User: How can a small helical binder cover a site rich in leucine, methionine and aromatic side chains while satisfying the polar groups among them? The target is a heme NO-binding domain-containing protein from Phaeodactylibacter.

Target sequence: MYGLVNKVIKDAIFQRYGETAWQAICKRIKLEDDIFVNLEPYPDELTHRMVAEAASYTGQSIPDMLMEFGRHWIEYNAVHGYGDMLKLAGKDLYTFLSNLDHMHAGMSHVFPELRPPSFRCERLGENQLKLYYRSERQGLQAFVVGMVQGLGEYFDTPLEVKHTGPCEKESICEEFIIDIKV

Starting 70-residue minibinder: PSFRERVRRVRRAAARAFARFFRRLFGVDDDDDDDDDENERILYFYLNIKSFFDRDQFYDVVEARARAAQ

Model: It must fit nonpolar surfaces together without burying unpaired charges or hydrogen-bonding groups. All structures and binding effects here are computed predictions, not measurements. Changes always refer to the binder.

User: In the first trial, do I42V, Y44Q, Y46R and F53Y impair binding?

Model: Yes, predicted binding is severely impaired, with no reliable pose. All sit in helix 2. Binder I42 originally touches target M85, Y44 touches target L39, and Y46 meets target M103, H104 and M107. Binder F53 lies among target L140, F143 and other largely nonpolar residues, where a hydroxyl could be costly. The starting design stays.

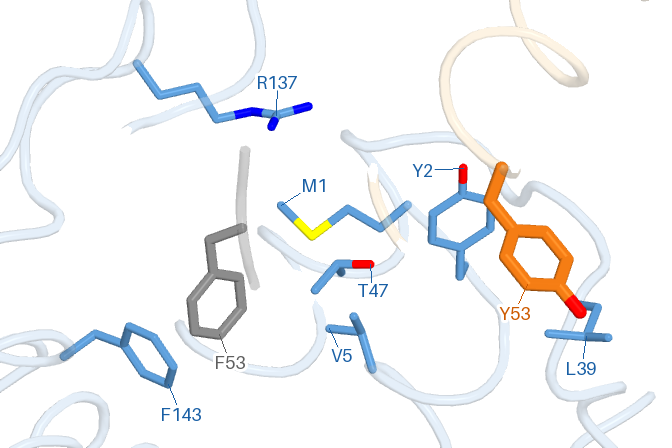
F53Y laid onto the earlier pose near target V5, T47 and F143, with the old side chain gray, the new orange and target residues blue. Here and below, any dashes link polar atoms that lie close in one sampled model; a bond that most other predictions lack is treated as absent in the text.

User: With F21T, I42W and L47Y, is binding tightened or loosened?

Model: Loosened, by the look of the model, which finds no dependable pose. Threonine probably cannot replace helix 1's ring against target H102 and G106, while tryptophan may crowd target M85. Binder L47 only grazes target Y2 beforehand.

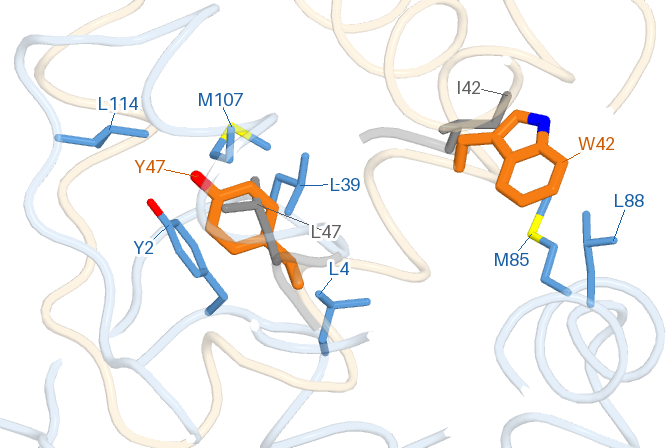
L47Y and I42W near target Y2, L39 and M85.

User: Does the variant with F22Y and R41G outperform the starting design?

Model: No, it is predicted to underperform, without a settled pose. Tyrosine brings a hydroxyl to a greasy contact with target L88 and M103. Glycine removes the salt bridge to target D84 and may loosen helix 2. Either could be responsible.

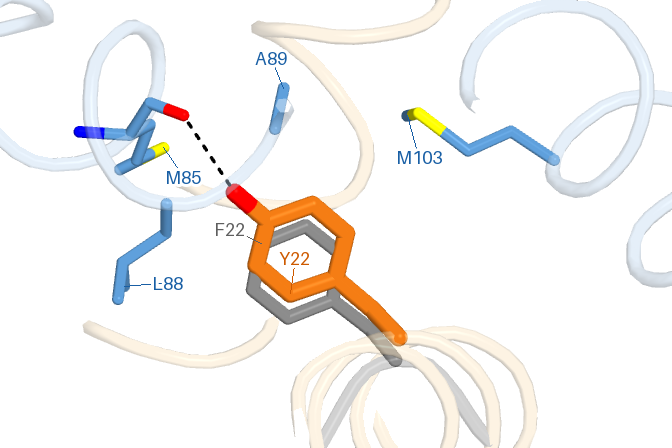
F22Y near target M85, L88, A89 and M103.

User: If Y59W and R65H were the only differences, would binding remain the same?

Model: Yes, about the same in the prediction. In helix 3, tryptophan keeps the contact with target Y2 and the hydrogen bond to target L39's backbone. Histidine still touches target F111 and hydrogen-bonds to target E113 in place of a salt bridge. These similar contacts may explain the tie, and the starting design stays.

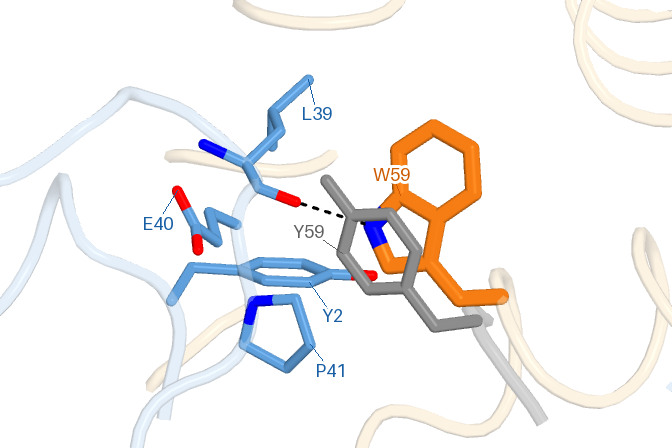
Y59W near target Y2, L39 and P41.

User: Rank F21K, E38D, D56K and R65M against the starting design.

Model: The starting design is expected to bind more strongly, and the variant's placement is uncertain. Binder F21 loses its ring, D56 its carboxylate beside target Y2, and R65 the charge that pairs with target E113. Binder E38 hardly reaches the target to begin with.

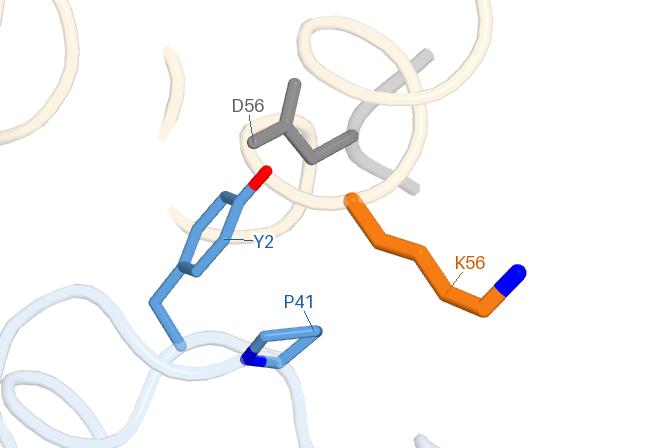
D56K near target Y2 and P41.

User: Do S51A and F52P leave affinity intact?

Model: Predicted affinity actually increases. Alanine, like serine, makes little contact. Proline keeps phenylalanine's contacts with target V5 and F143 but leaves W73. A compact residue may seat this late part of helix 2 better, though the contacts don't clearly explain the gain. Both changes carry forward.

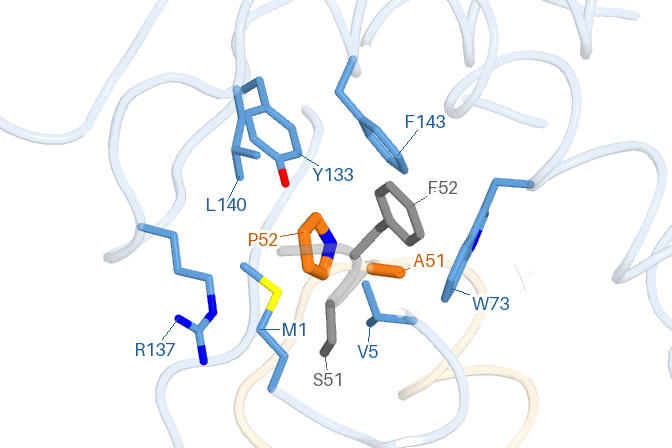
F52P and S51A near target V5, W73, Y133 and F143.

User: Do Y46N, I49V, R55I and V61R impair binding relative to this new best?

Model: Yes, drastically in the model, leaving no trustworthy pose. Asparagine likely cannot cover target M103, H104, M107 and P116 as tyrosine does, and arginine puts charge where valine meets target F111, E113 and L114. Binder I49 and R55 make only glancing contacts beforehand.

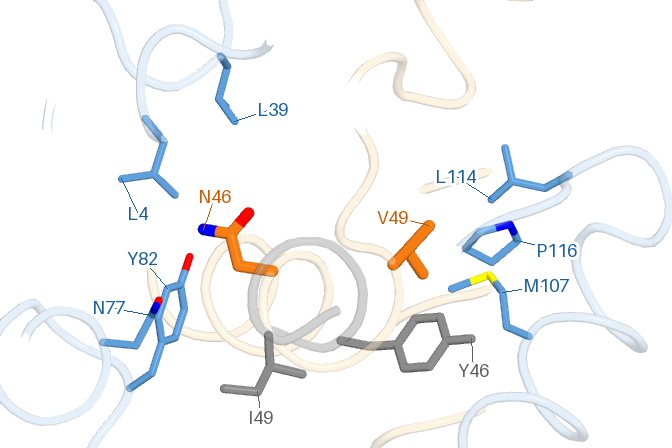
I49V and Y46N laid onto the earlier pose near target N77, Y82, M107 and P116.

User: With L43G, Y46H and R65L, is binding tightened or loosened?

Model: Greatly loosened, the prediction suggests, with no convincing pose. Glycine removes a side chain lying against target M107, histidine shrinks another, and leucine cannot pair with target E113. Thinner coverage of M107 is one plausible cause.

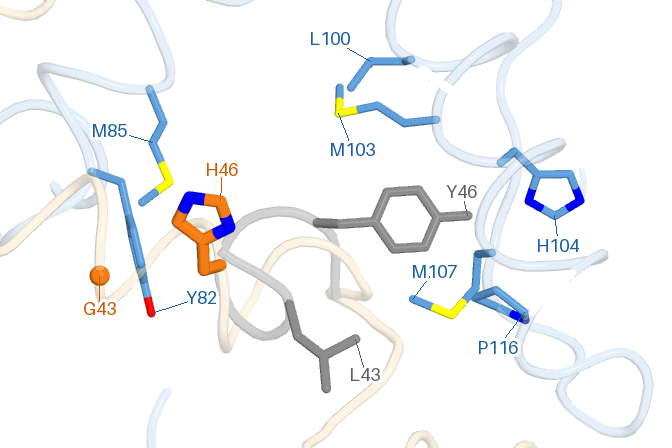
Y46H and L43G laid onto the earlier pose near target M103, H104 and M107.

User: Does combining F45V and F53Y outperform the best design so far?

Model: No, computed binding is far weaker and the pose unresolved. Valine probably cannot fill the space binder F45 occupies among target Y82, M85, L86 and M103. Binder F53 has no stable contact in the current best, so its share is unclear, although F53Y also appears in the first trial's loss.

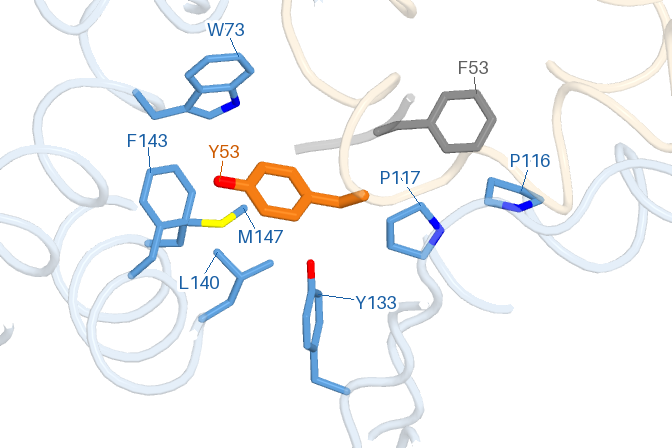
F53Y laid onto the earlier pose near target Y133, L140, F143 and M147.

User: If F26R, K50A, Y59H and V61L were the only differences, would binding remain the same?

Model: No, it is predicted to increase. Arginine keeps only target L88 from phenylalanine's patch, histidine makes no lasting contact, and leucine retains valine's partners. Alanine gives up lysine's hydrogen bond to target P117's backbone but removes a charge near target F119, which might ease burial. No single change earns the credit, and all carry forward.

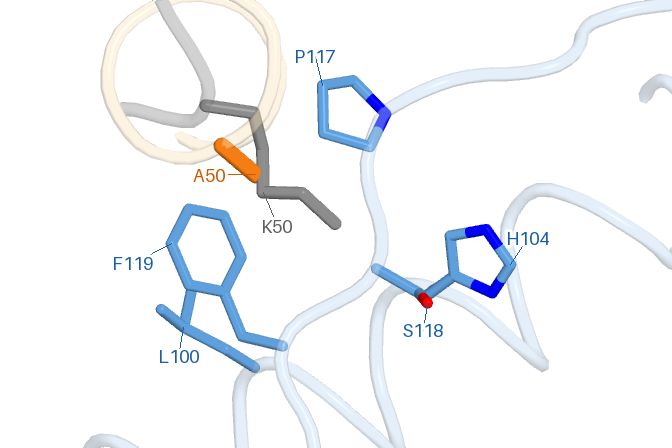
K50A near target L100, P117 and F119.

User: Rank A17R, F18Y and L25Y against the best design so far.

Model: The existing design binds far more strongly in the model. Along helix 1, arginine still touches target V110, binder Y18 gains a hydrogen bond to target M103's backbone, and binder Y25 gains one to target N99. Binder F22 and I49 lose packing elsewhere, so the added bulk may disturb the fit.

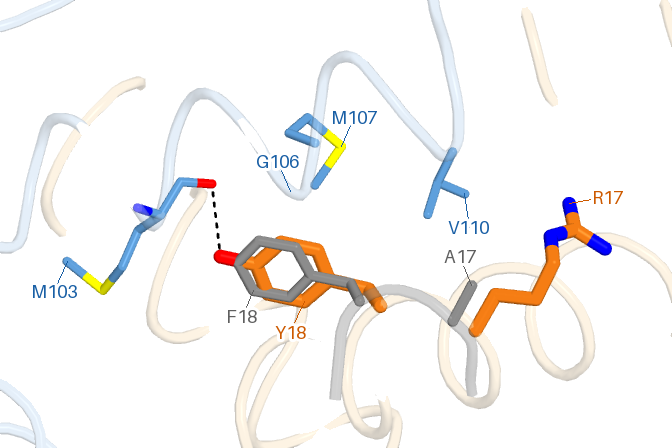
F18Y and A17R near target M103, G106, M107 and V110.

User: Do F18Y, R26F and R55G leave affinity intact?

Model: Computed affinity rises, and all are kept. Binder Y18 again bonds to target M103's backbone, while restored F26 regains target A89, N99 and M103. Glycine in the loop surrenders arginine's contacts with target L39 and P41. Since F18Y appears in both trials, the previous loss more likely involves A17R or L25Y.

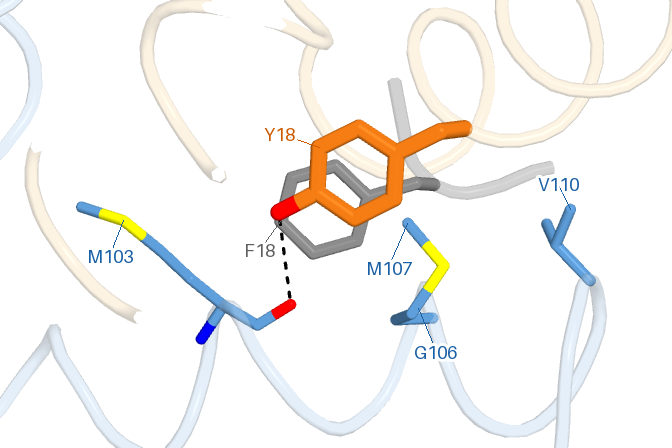
F18Y near target M103, G106 and M107.

User: Do F22H, D56H and R65W impair binding?

Model: Yes, heavily, according to the prediction. Binder H22 only brushes target L88, and W65 loses arginine's hydrogen bond to target V110's backbone. Binder Y18 also loses its bond to target M103. These losses seem to outweigh H56 reaching target Y42's backbone and removing a negative charge near target D44.

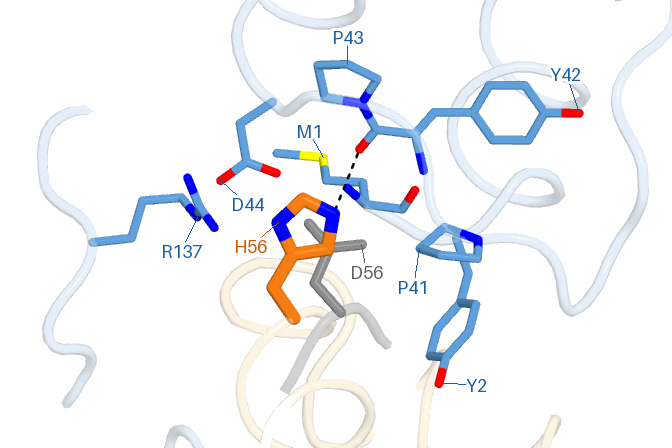
D56H near target M1, Y42 and D44.

User: With Y44R and N48A, is binding tightened or loosened?

Model: Tightened, judging by the model. Arginine keeps the contact with target L39 and adds Y82. Alanine also meets target Y82, abandoning hydrogen bonds to target Y2, W73 and N77. A smaller side chain may let helix 2 settle, as binder L47 now rests against target Y2. The pair carries forward.

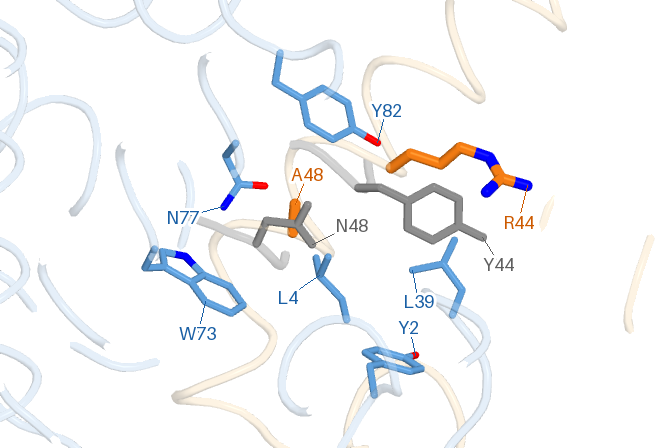
N48A and Y44R near target L39, W73, N77 and Y82.

User: Does the variant with D56T and R65L outperform the best design so far?

Model: No, its expected binding is weaker. Threonine removes the like charge near target D44 but loses hydrogen bonds to the backbone of target M1 and Y2. Leucine lets go of target V110 and F111. Helix 3 apparently loses anchoring at both positions.

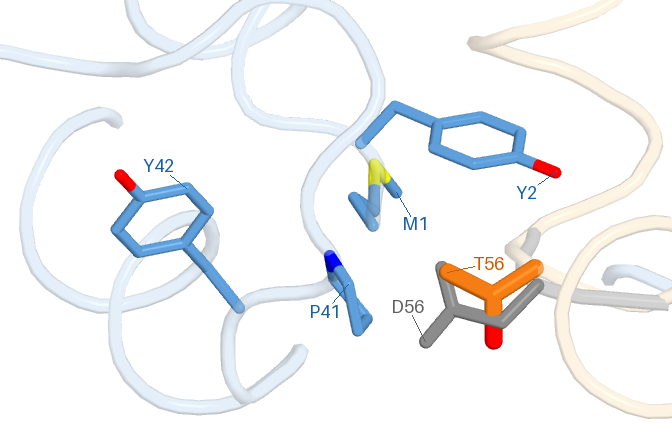
D56T near target M1, Y2 and P41.

User: If F21W, P52L, H59E and L61I were the only differences, would binding remain the same?

Model: No, predicted binding falls sharply. Tryptophan loses target H102, while glutamate and isoleucine keep their predecessors' partners. Leucine reaches target F119 and M147, but the backbone hydrogen bond to target R137 disappears, and binder I49 and F53 lose packing. Extra bulk at position 52 may displace its neighbors.

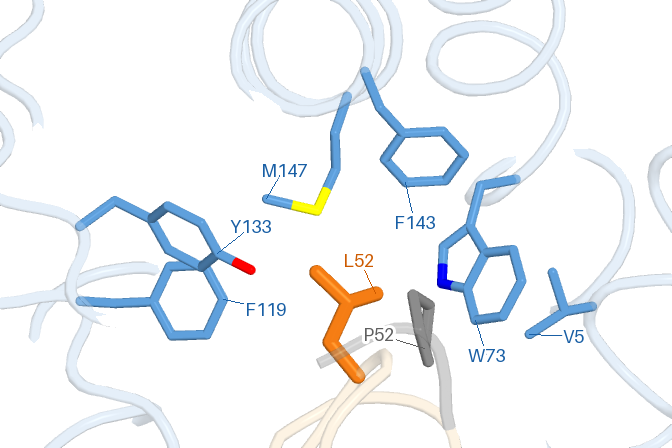
P52L near target W73, F119, F143 and M147.

User: Which design is best overall?

Model: The one from the Y44R and N48A trial, which also carries F18Y, K50A, S51A, F52P, R55G, Y59H and V61L. Its modelled interface is confident and its predicted binding far better than at the start.

Final sequence: PSFRERVRRVRRAAARAYARFFRRLFGVDDDDDDDDDENERILRFYLAIAAPFDGDQFHDLVEARARAAQ

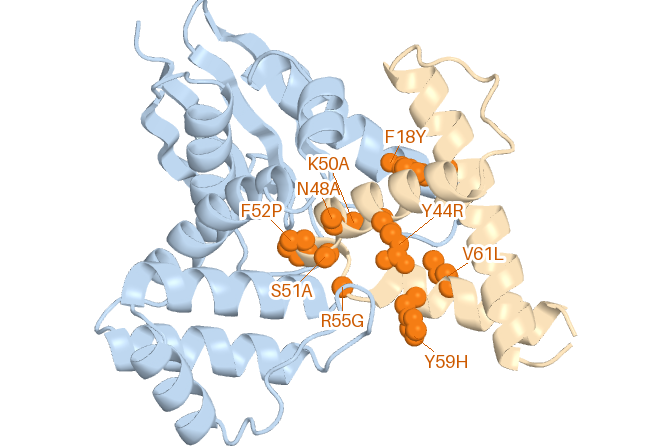
The final complex, with the target pale blue, the binder pale orange and side chains differing from the start as orange spheres.

User: What does this target want from a binder?

Model: The predictions favor broad nonpolar coverage, though grouped changes leave each position's role an inference. In helix 1, binder Y18, F21, F22 and F26 supply rings against the target's surface from L88 to H109. In helix 2, binder F45 fills the patch around target M85, Y46 covers target M107, and F53 nestles among target F119, L140 and F143. Compact residues suit binder positions 48 and 50 to 52. In helix 3, binder F58 and L61 cover target F111.

Polar anchors complete the fit: binder R41 with target D84, D56 with the backbone of target M1 and Y2, and R65 with that of target V110, although histidine is tolerated at 65 alongside Y59W.

The predictions argue against replacing binder F21, F22, F45, Y46 or F53, enlarging P52, or making position 65 nonpolar. They also caution against judging by hydrogen bonds alone, since some improved designs give them up.